Designing a nanobody against a SnoaL-like protein

The target is a SnoaL-like domain-containing protein from Sphingomonadaceae, and the sequence used here may be just one domain of it.

Target: MTVSGLTDREQIYDLKVRYGRAVDTYDTDLMRSCFTEGATWRYDPIGGEGQLMRGWDEFSIFWAQMQEPMQCTHQFTNFTFDIQGDDAAYSCLLLAQHWPRDADFAGGKVPLFTVGGRYDSRARRTKSGWRIYEHRETTLWECGEAGAIWGQSG

Starting nanobody: QVKLQQSGGGLVQPGGSLRLSCAASESIAGFYTMGWYRQAPGNQRELVATINYRGRLKYADSVKGRFTISRDNAKNTVYLQMNNLEPGDTAVYYCNLFVFLGYNDFKQYWGQGTQVTVSS

Modelled complex:
Amino acid sequence: MTVSGLTDREQIYDLKVRYGRAVDTYDTDLMRSCFTEGATWRYDPIGGEGQLMRGWDEFSIFWAQMQEPMQCTHQFTNFTFDIQGDDAAYSCLLLAQHWPRDADFAGGKVPLFTVGGRYDSRARRTKSGWRIYEHRETTLWECGEAGAIWGQSG
Amino acid sequence: QVKLQQSGGGLVQPGGSLRLSCAASESIAGFYTMGWYRQAPGNQRELVATINYRGRLKYADSVKGRFTISRDNAKNTVYLQMNNLEPGDTAVYYCNLFVFLGYNDFKQYWGQGTQVTVSS
Repeated sequence: MTVSGLTDREQIYDLKVRYGRAVDTYDTDLMRSCFTEGATWRYDPIGGEGQLMRGWDEFSIFWAQMQEPMQCTHQFTNFTFDIQGDDAAYSCLLLAQHWPRDADFAGGKVPLFTVGGRYDSRARRTKSGWRIYEHRETTLWECGEAGAIWGQSG
Repeated sequence: QVKLQQSGGGLVQPGGSLRLSCAASESIAGFYTMGWYRQAPGNQRELVATINYRGRLKYADSVKGRFTISRDNAKNTVYLQMNNLEPGDTAVYYCNLFVFLGYNDFKQYWGQGTQVTVSS
């Protein structure tokens, strides 16, 4: 369904909000709905370059491995857009908090892991709306212990 | 660069058993998860079973009680024992290794695939 009355940049913004909701709720179907079938993903660690993932089969392993141990919130700001017809590039800043999925905040301290980053992505207008086809996150800074969340401490 | 060598598989009648092996070319240190995914023609690749560096197991609901994943650390090898096989288990089985090195710092490796066919 097309969203009448919204500009292309507003629709692409809403697409990124949907991505954020999918990651924060671990909603795999919603996450998949943000992308074209042949999309690529790259998530750069601090100071490095991440492994390129092509197509959903490769991304879905990473997605499950990163998502199952944790809960999170993602906040996006400072968007820029370069829209050329049915193709667009956009960027935004990321502030994200992560904590263990089984955390008990009533029971005391919960380890937190915070990331400051940047997304640089390309999207394409499809019959079902705008979809991301090239997706890159760059980690600019981090705070906390990632191992407390993704190290799968026993 | 880690390489995964798969072995096992083949043709079996319903109710039969097979054992798959996946050997890594070198010892894997740190935080990793290793196991199998399968893909039947026309379907998406789906999780079958995994074991992580501490021995935590995960199984798809469709194989619980019939399949057992295990590990031999001395040989850098994981095994999938598949019992009471059904025609629905027919697929190519792929070994996967996921190594967590830090936030967004990971390595992912795939084996070459092993055909399992269950037919009467």

The site includes a helical stretch of the target (D57 to E68), a group of strand residues (Y43, H98, F113, V115, E137, T139), nearby loops, and W150 near the chain's end. Both chains are numbered sequentially, without antibody-specific numbering. Every structure and every effect on binding here is computed by a model, and none is measured.

Each variant is built on the best design so far, called the template, and compared with it. Mutations are always in the nanobody.

1. F31T+Q108W. In CDR1, F31 rests against the target's G151, while Q108 in CDR3 touches I61 and makes a backbone hydrogen bond to Q51. The variant is predicted to bind more tightly and becomes the template. T31 hydrogen-bonds to the backbone of the target's Q152, and W108 spreads across Q51, M53, E58 and I61. A broad ring plausibly covers this partly nonpolar patch better than glutamine does, though either mutation could supply the gain.

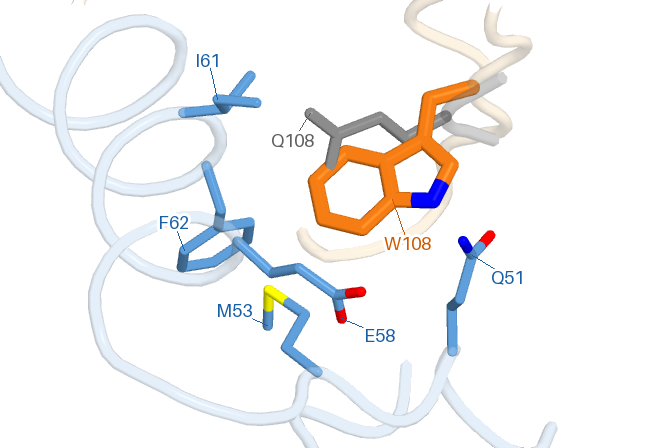
Q108W near target Q51, M53, E58, I61 and F62, with the old side chain in gray, the new one in orange and target residues in blue. In every panel, a dashed line is a polar contact in that particular model; the discussion ignores those that don't recur across predictions.

2. N104F+K107T. Both sit in CDR3, where N104 contacts the target's Y43 and P45 and hydrogen-bonds to E137, and K107 only grazes Q51. Predicted binding is about the same, so the template stays. F104 reaches further, to D44, F62 and M66, while T107 remains peripheral. However, the nanobody's hydrogen bonds to E137 from positions 103 and 104 both disappear, so the extra packing may simply offset lost polar contacts.

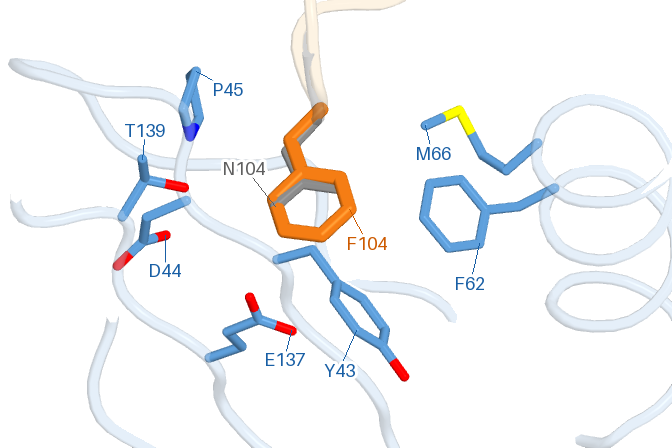
N104F with target Y43, P45, F62, M66 and E137.

3. L101V+Y103W. In CDR3, L101 brushes the target's S153. Y103 nestles among H98, F113, V115 and W150 and hydrogen-bonds to E137. This pair is predicted to bind more weakly and is dropped. V101 has no lasting contact. W103 keeps the same neighbors and adds M66 and T139, but its hydrogen bond goes to T139 instead of E137. The pocket may suit tyrosine's size and hydroxyl better, although the valine could also be responsible.

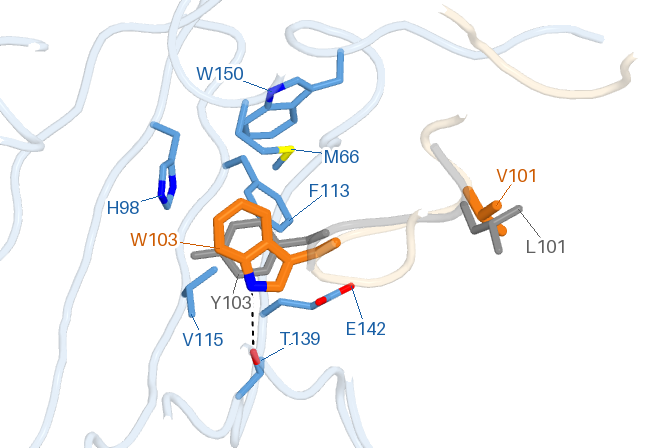
Y103W and L101V with target H98, F113, V115, T139 and W150.

4. F98V+F100I. Of these CDR3 phenylalanines, F98 lies against the target's Q65, and F100 against M66, W150 and S153. The result is predicted to bind worse, and the template is unchanged. V98 still touches Q65, and I100 meets Q65, M66 and W150, but the nanobody's framework R45 loses a salt bridge to D57. Shorter, beta-branched side chains may fill this space less well and subtly change how the nanobody sits.

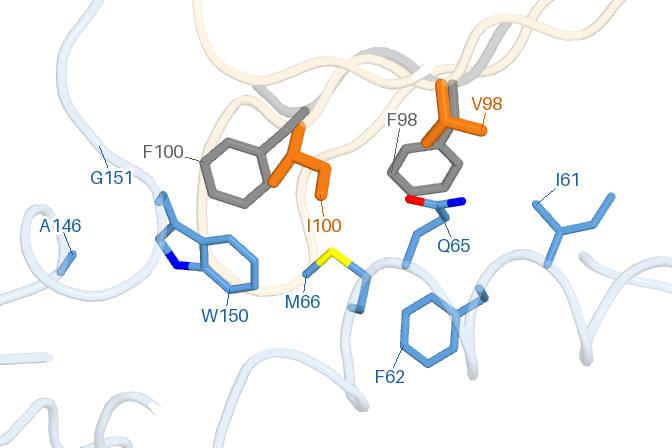
F100I and F98V with target F62, Q65, M66 and W150.

5. Y53R+F100W. Y53 in CDR2 skims the target's W150 and G151, and F100 again starts against M66, W150 and S153. The model predicts weaker binding, so neither mutation is kept. R53 hydrogen-bonds to the G151 backbone and W100 reaches F62 and Q65, yet the nanobody's R45 and K58 lose their salt bridges to D57 and E68. The bulky tryptophan may be gaining local contact at the expense of the wider fit.

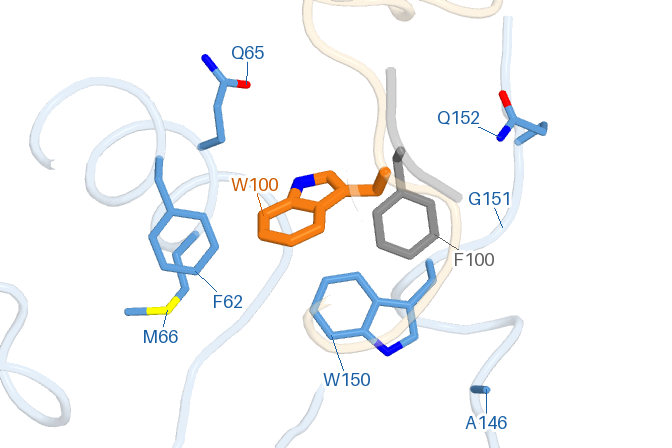
F100W with target F62, Q65, M66 and W150.

6. Y53H+K107L. Both original residues are marginal, with Y53 just reaching the target's W150 and G151, and K107 just reaching Q51. This variant is predicted to bind better and takes over as the template. H53 sits against G151 and hydrogen-bonds to its backbone, while L107 still only grazes Q51. Arginine made a bond to the same backbone in variant 5, so if position 53 is helping, the snug fit of a compact ring may matter too.

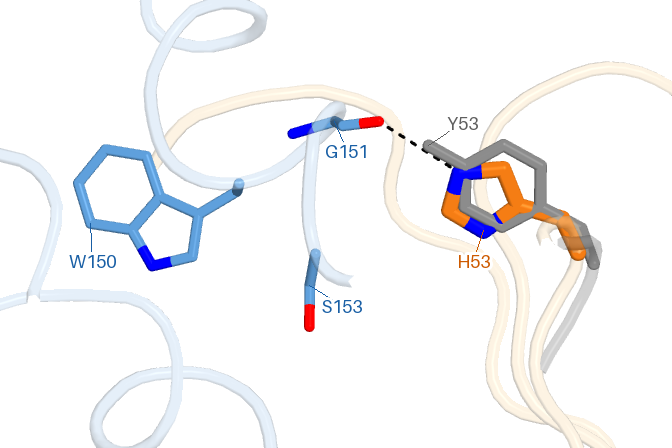
Y53H with target W150, G151 and S153.

7. F98Q+F100V+W108N. These CDR3 aromatics cover much of the site: F98 touches the target's Q65, F100 touches M66, A146 and W150, and W108 touches M53, E58 and I61. The variant is predicted to bind far more weakly and is discarded. The nanobody shifts on the target. Q98 makes hydrogen bonds to Q65 and the F62 backbone, and V100 stays by M66 and W150, but N108 is left with only a glancing contact to Q51. The new bonds probably cannot replace so much nonpolar surface.

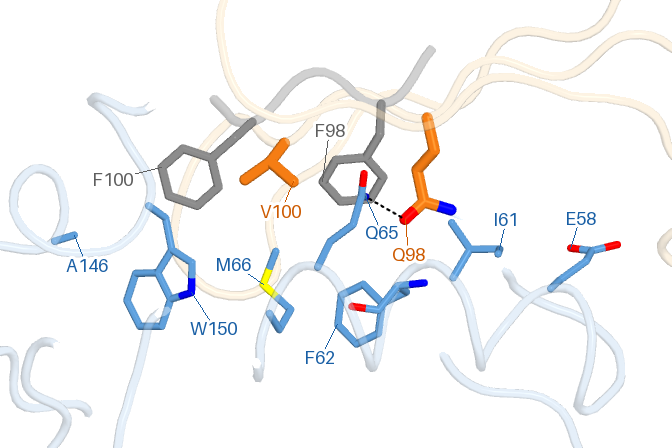
F100V and F98Q with target I61, F62, Q65, M66 and W150.

8. H53S+K58R+F106W. In CDR2, H53 holds the target's G151 and K58 forms a salt bridge with E68. In CDR3, F106 contacts Q51 and F62. Together the mutations are predicted to bind worse, and the template stands. S53 loses steady contact, R58 touches E68 without a salt bridge, and W106 adds M53. The losses in CDR2 seem to outweigh whatever the larger ring offers.

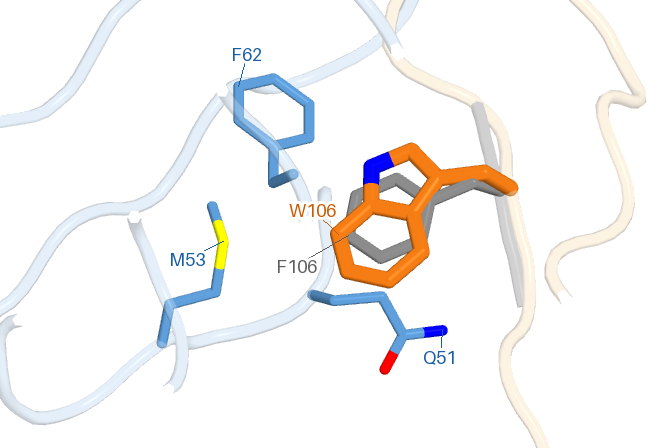
F106W with target Q51, M53 and F62.

9. T31R+F100L+D105R. At this point T31 leans on the target's G151, F100 on M66, A146 and W150, and D105, in CDR3, on P45. Tighter binding is predicted, and all three mutations pass into the new template. The nanobody settles into a different position, with R31 forming a salt bridge to E68, hydrogen-bonding to Q65's side chain and backbone, and resting on P69. L100 lies against Q65, M66 and W150 and makes a backbone hydrogen bond to S153. R105 keeps P45 and bonds to the I46 backbone.

Added positive charge plausibly suits this acidic site, and leucine may fit where beta-branched or bulkier residues did not. The three contributions cannot be separated.

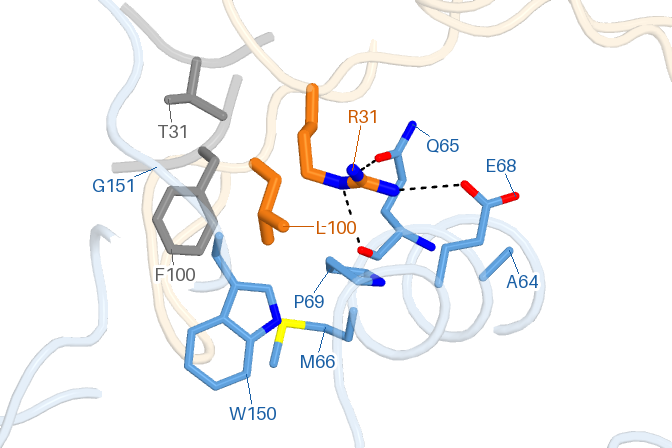
F100L and T31R with target Q65, M66, E68, P69 and W150.

10. R31M+R56K. R31 engages the target's Q65, E68 and P69, and R56 in CDR2 also forms a salt bridge with E68. This variant is predicted to bind much more weakly and is set aside. K56 preserves its salt bridge, whereas M31 contacts P69 and W150 with none of arginine's polar bonds. The nanobody's H53 also loses a hydrogen bond it had acquired with Q65. Position 31 is the likelier cause, since methionine offers length without a charged tip.

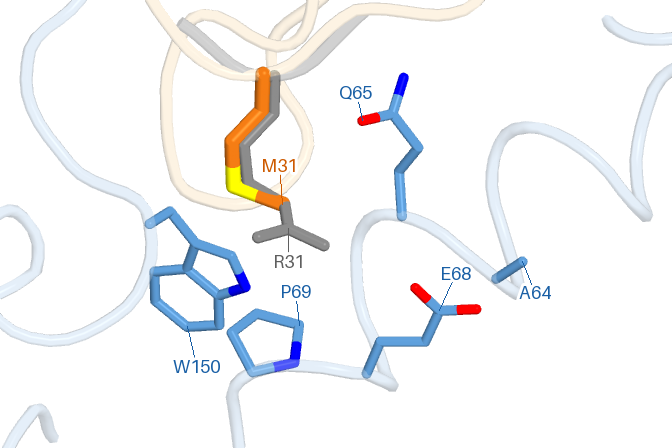
R31M with target Q65, E68, P69 and W150.

11. Y32V+L107N. Y32 in CDR1 hydrogen-bonds through its backbone to the target's Q65, and L107 lies at the fringe by Q51. Predicted binding is far worse, so the template is retained. N107 gains a hydrogen bond to Q51, but V32 has no stable contact, and the neighboring R31 loses E68 and P69. Because the original bond came from the backbone, the tyrosine side chain may act indirectly, by holding CDR1 in shape.

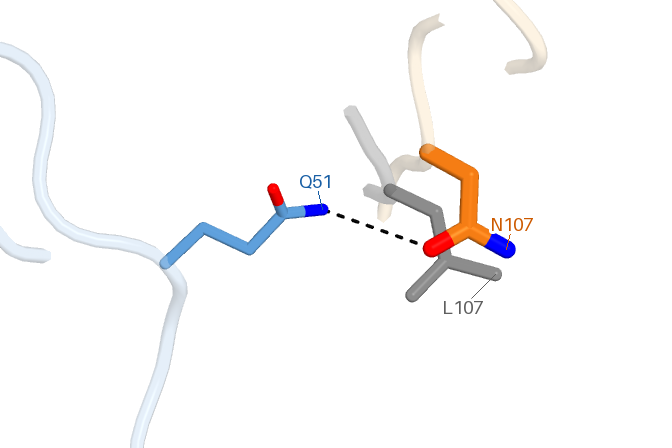
L107N with target Q51.

12. T33Y+R54Y+Y103F. T33 in CDR1 touches the target's I61 and hydrogen-bonds to Q65, while R54 in CDR2 hardly reaches E68. Y103 occupies its pocket, bonded to E137. The combination is predicted to bind much worse and is not carried forward. Y33 contacts I61 and Q65 without the hydrogen bond, and Y54 makes no consistent contact. F103 keeps the pocket's packing but has no hydroxyl for E137. Either lost bond could matter, as could removing a positive charge near E68.

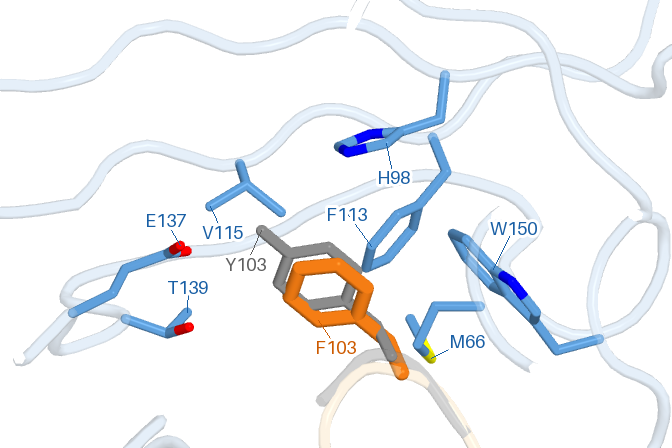
Y103F with target M66, H98, F113, V115, E137 and W150.

13. V99A+L101S. These CDR3 residues make little contact, with V99 brushing the target's S153 and L101 brushing G151 and S153. The variant is predicted to bind far more weakly, leaving the template in place. A99 has no steady partner and S101 only skims W150, which hardly explains so large a drop. CDR1 also loses contacts with I61, Q65 and E68, so the original side chains may support the nanobody's own loops.

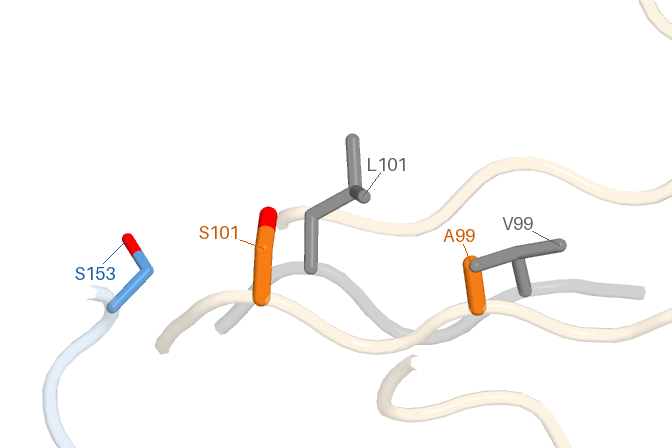
L101S and V99A with target S153.

14. T33N+Y103K. T33 contacts the target's I61 and Q65, and Y103 sits among M66, H98, F113, V115 and W150 while bonding to E137. Much weaker binding is predicted, and both mutations are dropped. N33 keeps a hydrogen bond to Q65 but leaves I61. K103 bonds to the target's H74 and H98 instead of E137, the nanobody moves, and R31 loses its salt bridge. A flexible, charged chain is probably a poor substitute for a ring in this largely nonpolar pocket.

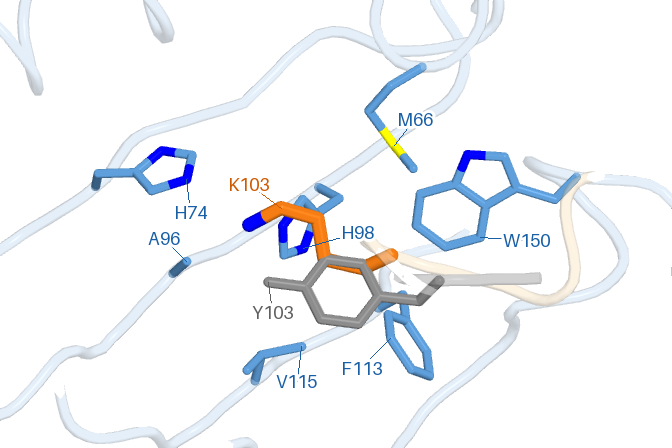
Y103K with target H74, H98, F113, V115 and W150.

15. A29S+R31I. In CDR1, A29 just meets the target's S153, while R31 holds Q65, E68 and P69. This pair is predicted to bind far worse and does not replace the template. The nanobody changes position, S29 has no lasting contact, and I31 merely grazes W150 and G151. Other contacts along the target's helix disappear too. As with methionine in variant 10, the loss of arginine's polar network is the likely cause.

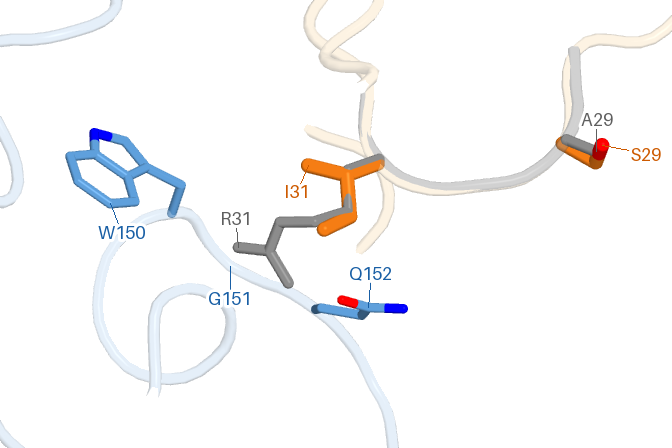
R31I and A29S with target W150, G151 and Q152, with the previous nanobody superimposed on the new pose.

The best design overall is variant 9, which differs from the start by F31R+Y53H+F100L+D105R+K107L+Q108W. It is predicted to bind far better than the starting nanobody, and the model is confident in its interface.

Final nanobody: QVKLQQSGGGLVQPGGSLRLSCAASESIAGRYTMGWYRQAPGNQRELVATINHRGRLKYADSVKGRFTISRDNAKNTVYLQMNNLEPGDTAVYYCNLFVLLGYNRFLWYWGQGTQVTVSS

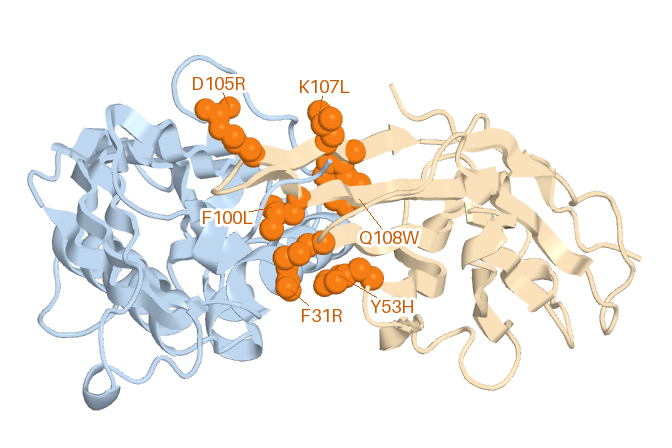
The final complex, with the target in pale blue, the nanobody in pale orange and side chains that differ from the start as orange spheres.

For this target, the predictions favor a largely hydrophobic CDR3 flanked by polar contacts, though mutations came in groups and individual roles are inferred. The preferred CDR3 has a tyrosine at 103, filling the target's H98, F113, V115 and W150 pocket and reaching E137, and a leucine at 100 against M66 and W150. Aromatics at 98, 106 and 108 cover the target's M53, I61 and F62. Around this core, the favored arrangement has the nanobody's R31 and R56 pairing with E68, a small T33 and compact H53 bonding to Q65, and R105 reaching the I46 backbone. Position 104 appears to accept either asparagine or phenylalanine.

The predictions disfavor nonpolar replacements for R31, swapping Y103 for tryptophan, phenylalanine or lysine, and shrinking several CDR3 aromatics at once. They also argue against trimming Y32, V99 and L101, whose side chains contribute little direct contact but may hold the loops in position.